# Sequence edits to a minibinder against a Kitasatospora GntR family regulator

The target is a GntR family transcriptional regulator from Kitasatospora.

Target sequence: MAESPINPSAPEWPYEQVAALLAEEIRAGKWTAGSLFATERDLSVRFGVARKTVRAALESLRADGLIYTIPRRGTFVEEPPASKNG

Starting minibinder sequence: SEDDLYIFFKANIDDKEYAIIFDFIGNEIGFIEPLDDDGGPKTAIDKYIIVSDEEFDEIEKILIEDYGAVEISKEEFEDYEDKFDAYVAKLKQ

The two are predicted to dock like this:
């Protein structure tokens, strides 16, 4: 059985938790670079959080350079940073 | 900037003041029904529709010209959204 990974009672804001989980997925290669990223609606359902929380998380991911948005075309996953040094 | 990703409006539709989001990231327009003084929206329905670029322009024109839409801040839209979400959360208990 799966439990929502977001804890609304944790000291981190829910949007920070969502952003951290998505960042981990992107860096782990679970999202193909240059592919279409999930929508606000899909992520809201997936994480069991309000759309506002997802909106803030997506803003954080864009600010960190992990995703980019082309208005009216969509949001896309950036190429991950250079591999870690051996 | 982030301002290019969304536009937020309020408009009077059927004598109710709706908060409206144009979401250029997801290509959606969302309509949030305000809570009545009686403690909840009469229908408890938010509505998101998928739209094309042309539909964004057409719906914006209709909202402004026919429904008196005015642009509001992200914070003002999110106040409406927070109240609606709190109401929905109560329905789930």
């Amino acid at each position: 059985m799966a439990e929502s990974p977001i804890n609304p009672s944790a000291p981190e804001w829910p949007y920070e938790q969502v952003a951290a989980l998505l960042a981990e997925e992107i860096r782990a290669g679970k999202w193909t670079a240059g592919s279409l990223f999930a929508t606000e609606r899909d992520l809201s359902v997936r994480f069991g959080v309000a759309r506002k929380t997802v909106r803030a998380a997506l803003e954080s991911l864009r600010a960190d350079g992990l995703i980019y948005t082309i208005p009216r075309r969509g949001t896309f996953v950036e190429e991950p940073p250079a591999s870690k040094n051996g | 900037s982030e301002d290019d990703l969304y536009i937020f409006f309020k408009a009077n539709i059927d004598d109710k003041e709706y908060a409206i989001i144009f979401d250029f990231i997801g290509n959606e327009i969302g309509f949030i029904e305000p809570l009545d003084d009686d403690g909840g929206p009469k229908t408890a329905i938010d509505k998101y529709i998928i739209v094309s670029d042309e539909e964004f322009d057409e719906i914006e024109k209709i909202l402004i010209e026919d429904y008196g839409a005015v642009e509001i801040s992200k914070e003002e839209f999110e106040d409406y959204e927070d109240k609606f979400d709190a109401y929905v959360a109560k329905l789930k208990q």

All structures and the effects of all edits are inferred from computational predictions, and none is measured.

## I21E

With I21E introduced, the predicted affinity for the target falls. Ile21, in strand 2 of the binder, only grazes target Arg55. A glutamate could in principle pair with that arginine, but the candidate cannot be placed reliably on the target. A hydrophobic, β-branched residue may be needed here to support the strand.

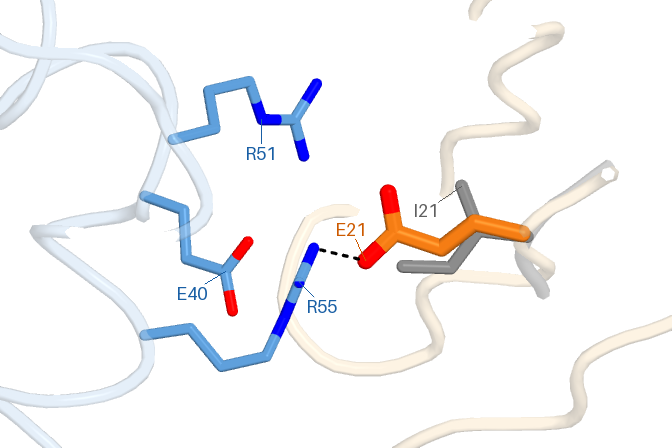
I21E is shown with target Glu40, Arg51 and Arg55, with the old side chain in gray, the new one in orange and target residues in blue. Each close-up shows one of several predicted models, with close polar atoms joined by dashes; the text goes by what most predictions agree on, which may be fewer bonds.

## D53E+E81D

Against the best design so far, still the starting sequence, D53E+E81D is predicted to give a poorer binder. Before the edits, binder Asp53 in helix 1 rests against target Arg72, and binder Glu81 in helix 2 forms a salt bridge with target Arg55. Afterward, the binding arrangement is uncertain. Both edits preserve charge, which suggests that side-chain length matters at one or both positions.

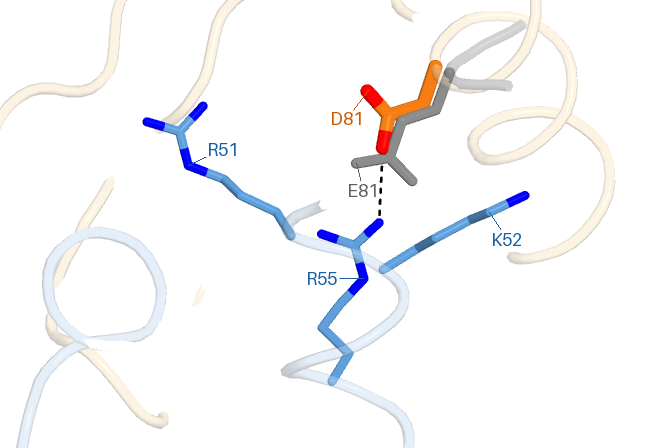
E81D is shown with target Arg51, Lys52 and Arg55.

## E2D

For E2D, the prediction is essentially no change in binding. Binder Glu2, in a loop, forms a salt bridge with target Arg62 but also lies against the like-charged target Glu59. The shorter aspartate loses the bridge and the packing while remaining near Glu59, so those contacts appear to contribute little. The edit is not retained.

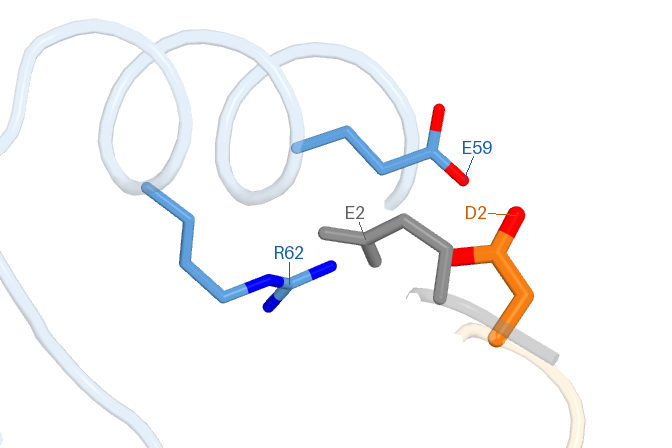
E2D is shown with target Glu59 and Arg62.

## E2D+L5V

Upon E2D+L5V, the complex is predicted to form about as readily as before. Binder Leu5, also in a loop, lies against target Arg62, Thr69 and Pro71, whereas the smaller valine reaches only Thr69. Binder Asp2 merely brushes the target, and binder Phe24 loses contact with Pro71. This region seems to tolerate lighter packing, and the starting design remains the best so far.

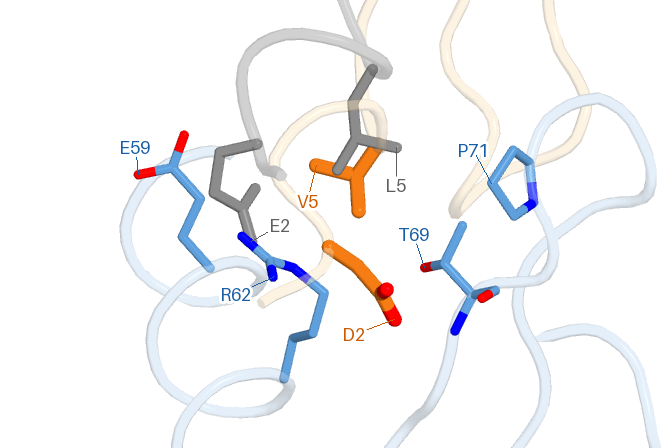
E2D+L5V is shown with target Glu59, Arg62, Thr69 and Pro71.

## I25S

The binder is modified through I25S, and its predicted affinity rises. This loop position touches target Thr69 as either isoleucine or serine, so the contacts do not explain the gain. One possibility is that a small polar residue fits more easily than a bulky hydrophobic one against this polar surface. I25S is carried forward.

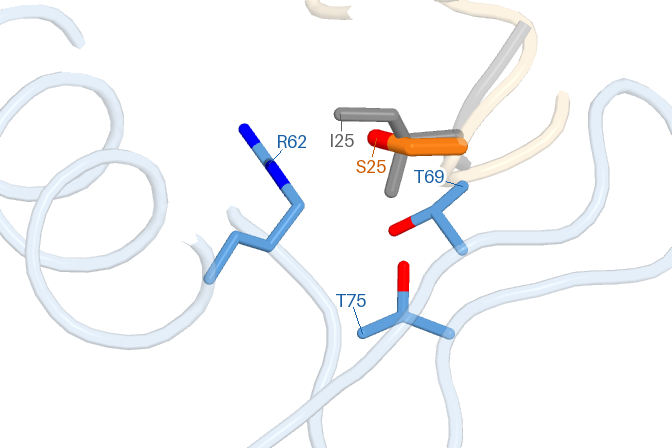
I25S is shown with target Arg62, Thr69 and Thr75.

## F24W+E81K

By the model's reckoning, the F24W+E81K candidate is a far weaker binder than the best design so far. In that design, binder loop residue Phe24 sits against target Pro71 and Arg72 and makes a backbone-to-backbone hydrogen bond with Arg72, while binder Glu81 pairs with target Arg55. The candidate has no dependable placement. Lysine could repel Arg55 and tryptophan could crowd the loop, but their effects cannot be separated.

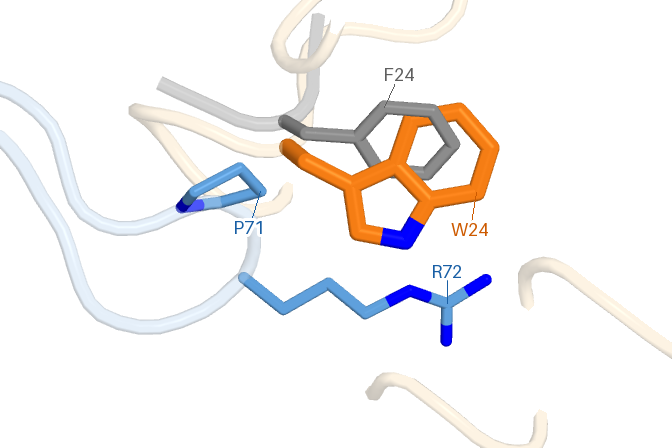
F24W, laid onto the earlier design's pose, is shown with target Pro71 and Arg72.

## D82T

With D82T introduced, the computed affinity holds steady. Binder Asp82, in helix 2, contacts target Lys52 and forms a salt bridge with it. Threonine offers a hydrogen bond instead, and binder Glu81 now lies near the like-charged target Glu40. A small neutral partner for Lys52 therefore appears sufficient if it can hydrogen bond. The binder keeps Asp82.

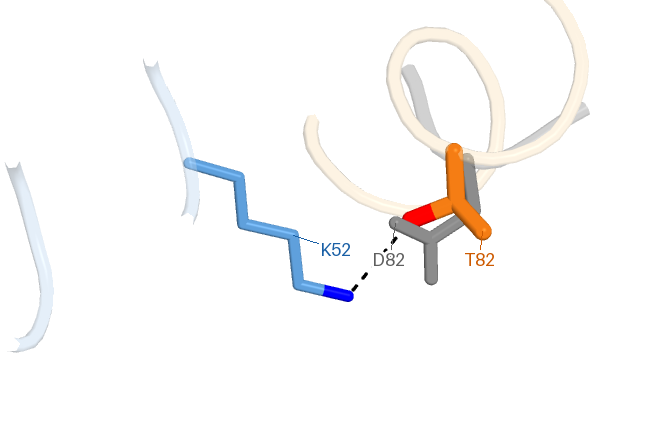
D82T is shown with target Lys52.

## D4M+E28L

Relative to the best design so far, D4M+E28L is predicted to weaken binding. Binder Asp4, in a loop, makes only marginal contact with target Pro71, whereas binder Glu28 in strand 3 forms a salt bridge with target Arg51. Leucine cannot preserve that bridge, which is a plausible cause. However, the candidate's interface is too uncertain to inspect, and D4M may contribute.

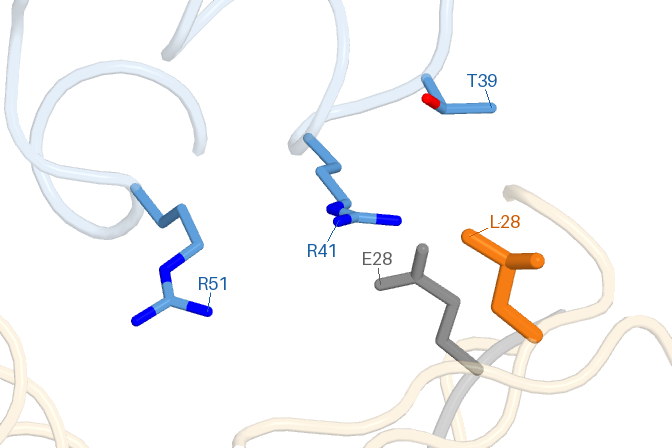
E28L is shown with target Thr39, Arg41 and Arg51.

## D23N+G26D

For D23N+G26D, the prediction is greatly enhanced binding. Binder Asp23, in strand 2, places a negative charge near target Glu40, and the neutral asparagine replaces this likely repulsion with a hydrogen bond. Binder Gly26, in the adjoining loop, has no consistent target contact. Aspartate there rests on target Thr39 and hydrogen bonds to the backbone of Glu40, despite being close to its negative charge.

Nearby, binder Ser25 trades its contact with target Thr69 for a hydrogen bond to target Thr75, binder Ile21 settles against target Arg55, and binder Glu28 comes near Glu40. The added hydrogen bonding and packing apparently outweigh the new proximity of like charges, though neither edit can be credited alone. Both are carried forward with I25S.

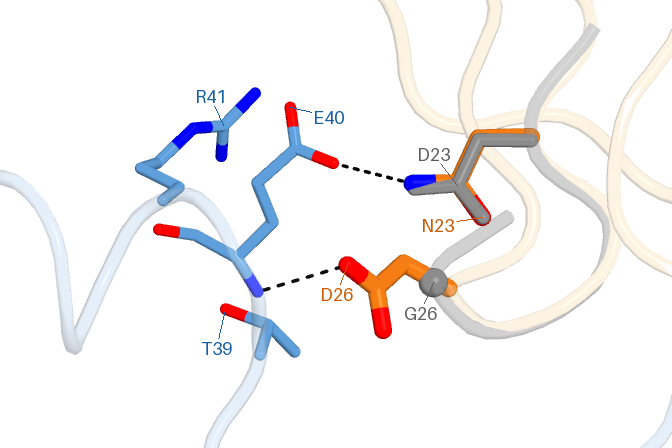
D23N+G26D is shown with target Thr39, Glu40 and Arg41.

## F24V

Upon F24V, the modelled complex forms about as readily. Like phenylalanine, valine in this binder loop contacts target Pro71 and Arg72 and keeps the backbone hydrogen bond with Arg72, so an aromatic ring seems unnecessary. The hydrogen bond from binder Ser25 to target Thr75 disappears without evident cost. The edit is not retained.

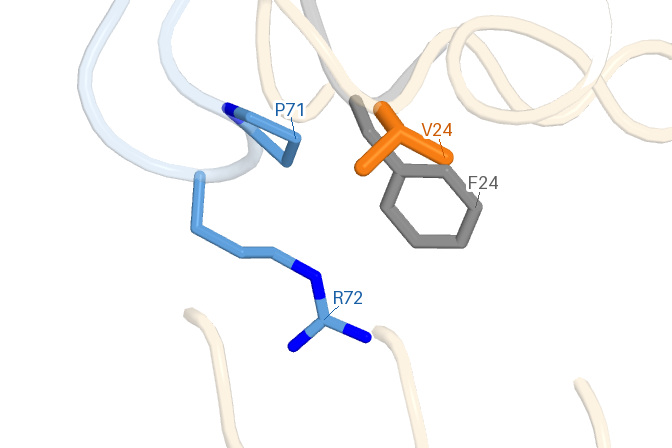
F24V is shown with target Pro71 and Arg72.

## S25T+F77R

The binder is modified through S25T+F77R, and its predicted affinity falls sharply. Binder Thr25 touches target Thr69 in place of the serine's hydrogen bond to target Thr75. In helix 2, binder Phe77 skims target Arg55, whereas Arg77 makes no lasting contact. Binder Glu2 and Ile21 also lose target contacts, although binder Tyr6 and Asn27 gain hydrogen bonds.

Threonine restores the β-branching that isoleucine has at position 25, which may suit the loop poorly. Arginine may disturb the binder's own packing or be disfavored near a basic target surface. Either could account for the decline.

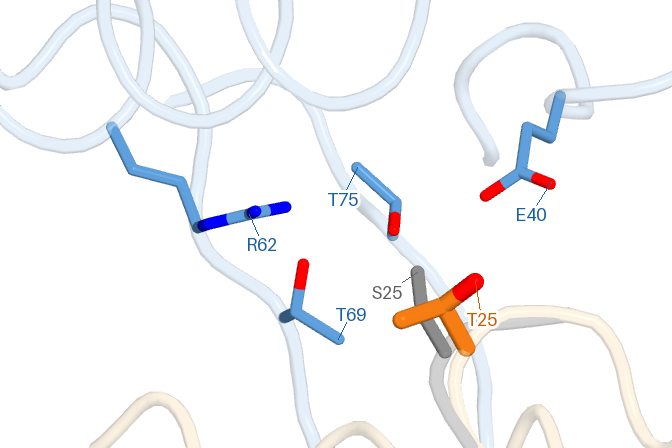
S25T is shown with target Glu40, Arg62, Thr69 and Thr75.

## D26M

By the model's reckoning, the D26M candidate binds far more weakly than the best design so far. Methionine lies against target Thr39 and Glu40 but lacks the aspartate's hydrogen bond to the Glu40 backbone. The salt bridge from binder Glu28 to target Arg51 is lost, as is the packing of binder Ile21 against target Arg55. New hydrogen bonds from binder Tyr6 and Ser25 do not compensate. This single edit suggests that a short hydrogen-bond acceptor at position 26 is worth more than relief from a nearby like charge.

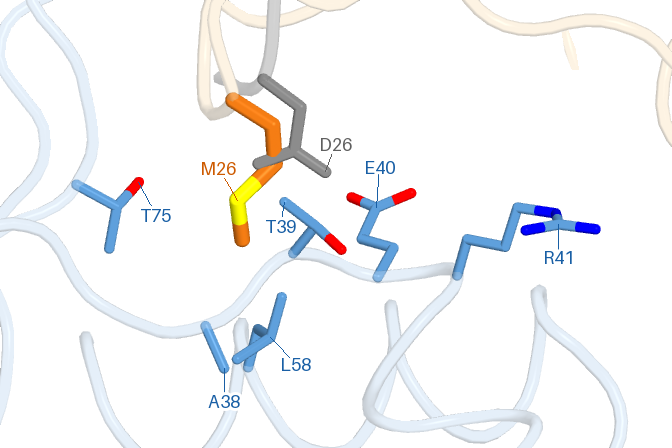
D26M is shown with target residues including Thr39, Glu40, Arg41 and Thr75.

## Y48D+E81D

With Y48D+E81D introduced, the expected affinity drops steeply. Binder Tyr48, in strand 4, lies against target Arg51, while aspartate there forms salt bridges with target Arg41 and Arg51. The shortened binder Asp81 still pairs with target Arg55, but binder Glu78 no longer does. The new salt bridges may be a poor exchange for aromatic packing against arginine, or the cost may arise around Arg55.

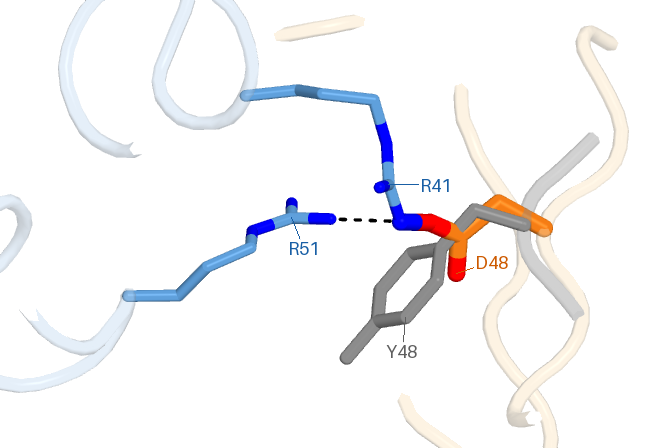
Y48D is shown with target Arg41 and Arg51.

## N27K+Y48D

Against the best design so far, N27K+Y48D is predicted to give a much poorer binder. Binder position 27, in strand 3, contacts target Arg72 as either residue, though lysine brings a positive charge toward it. Binder Asp48 again bridges to target Arg41 and Arg51. The large loss in both candidates containing Y48D points to the tyrosine's importance, although that edit is never tested alone. Added salt bridges evidently do not guarantee a better prediction.

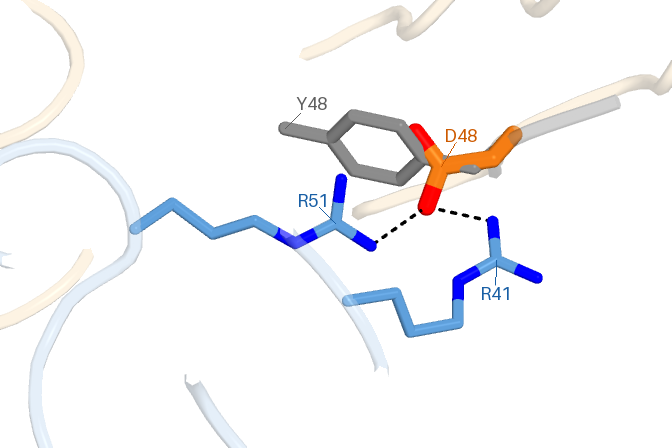
Y48D is shown in this candidate with target Arg41 and Arg51.

## D4E+F56L

For D4E+F56L, the prediction is enhanced binding. Binder loop position 4 remains at the fringe of target Pro71. In helix 1, binder Phe56 scarcely reaches target Arg72, whereas leucine packs against it. Binder Asp53 gains a backbone hydrogen bond to Arg72, while binder Phe24 loses contact with Pro71. A closer fit around Arg72 is a plausible explanation, but a contribution from D4E cannot be excluded. Both edits are carried forward.

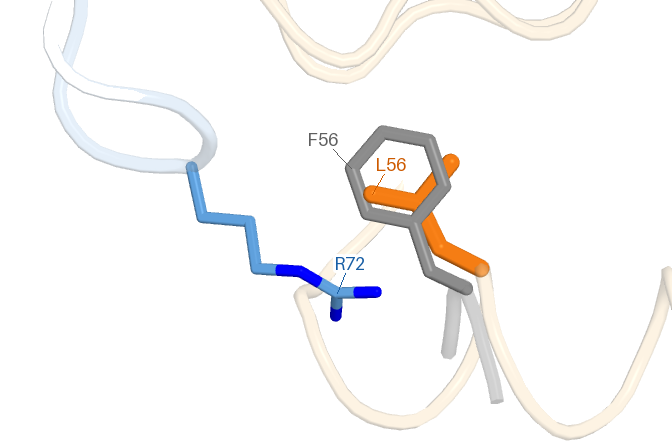
F56L is shown with target Arg72.

## D82Y

Upon D82Y, the complex is predicted to form far less readily. The edit removes the carboxylate with which binder Asp82 pairs with target Lys52, and no trustworthy binding geometry emerges. Because neutral threonine is tolerated here in an earlier design, the bulk of tyrosine is a likelier cause than the loss of charge alone.

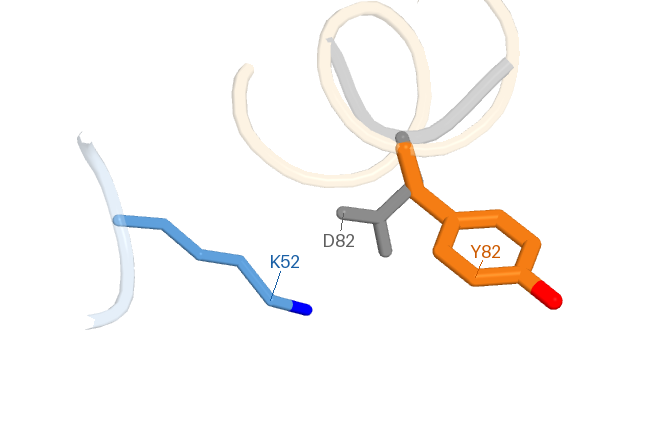
D82Y, laid onto the earlier design's pose, is shown with target Lys52.

## K83R

The binder is modified through K83R, and its computed affinity holds steady. Neither lysine nor arginine at this helix 2 position engages the target consistently, and the charge is preserved, in keeping with a neutral result. The edit is not retained.

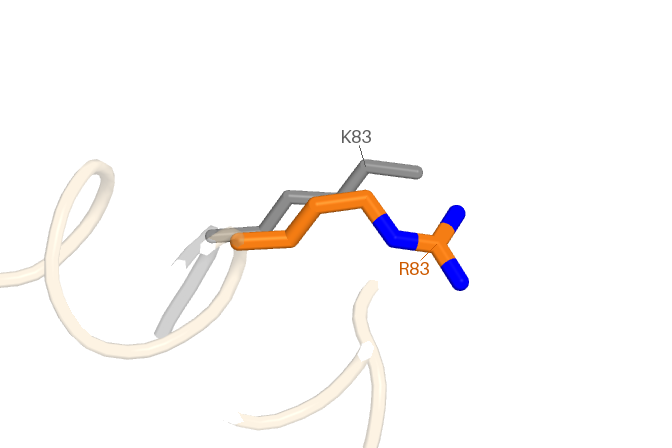
K83R is shown, with no target residue close enough to be drawn.

## The final design and what the predictions favor

The best design overall carries D4E+D23N+I25S+G26D+F56L. It is predicted to bind far better than the starting design, with a confidently modelled interface.

Final sequence: SEDELYIFFKANIDDKEYAIIFNFSDNEIGFIEPLDDDGGPKTAIDKYIIVSDEELDEIEKILIEDYGAVEISKEEFEDYEDKFDAYVAKLKQ

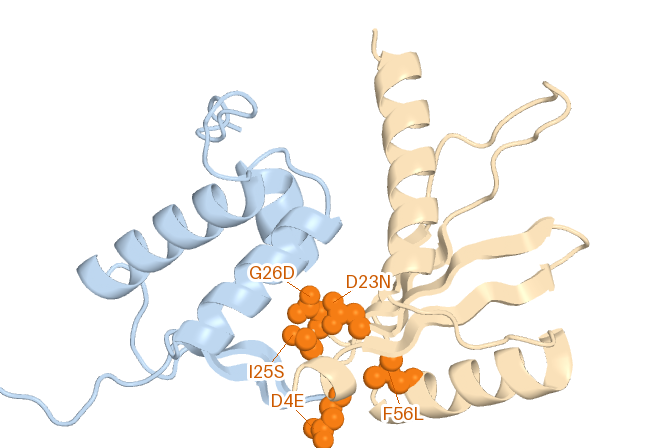
The whole final complex is shown with the target in pale blue, the binder in pale orange and the side chains that differ from the start as orange spheres.

The predictions favor an acidic binder face against this largely basic site. Binder Glu28 pairs with target Arg51, binder Asp57 with target Arg72, binder Glu78 and Glu81 with target Arg55, and binder Asp82 with target Lys52. Binder Lys74 complements the acidic target Glu59. The arginines also take packing partners: binder Tyr6 and Ile21 for Arg55, Tyr48 for Arg51, and Phe24, Asp53 and Leu56 for Arg72. Valine serves about as well at binder position 24, where the hydrogen bond comes from the backbone, and positions 2 and 5 tolerate shorter side chains.

Around target Thr39, Glu40 and Thr75, the predictions favor short hydrogen-bonding residues on the binder: neutral asparagine at 23, serine at 25 and aspartate at 26. They disfavor glutamate at 21, methionine at 26 and tyrosine at 82. Less certainly, because the evidence comes from combined edits, they favor leaving binder Glu28, Tyr48 and Glu81 unchanged.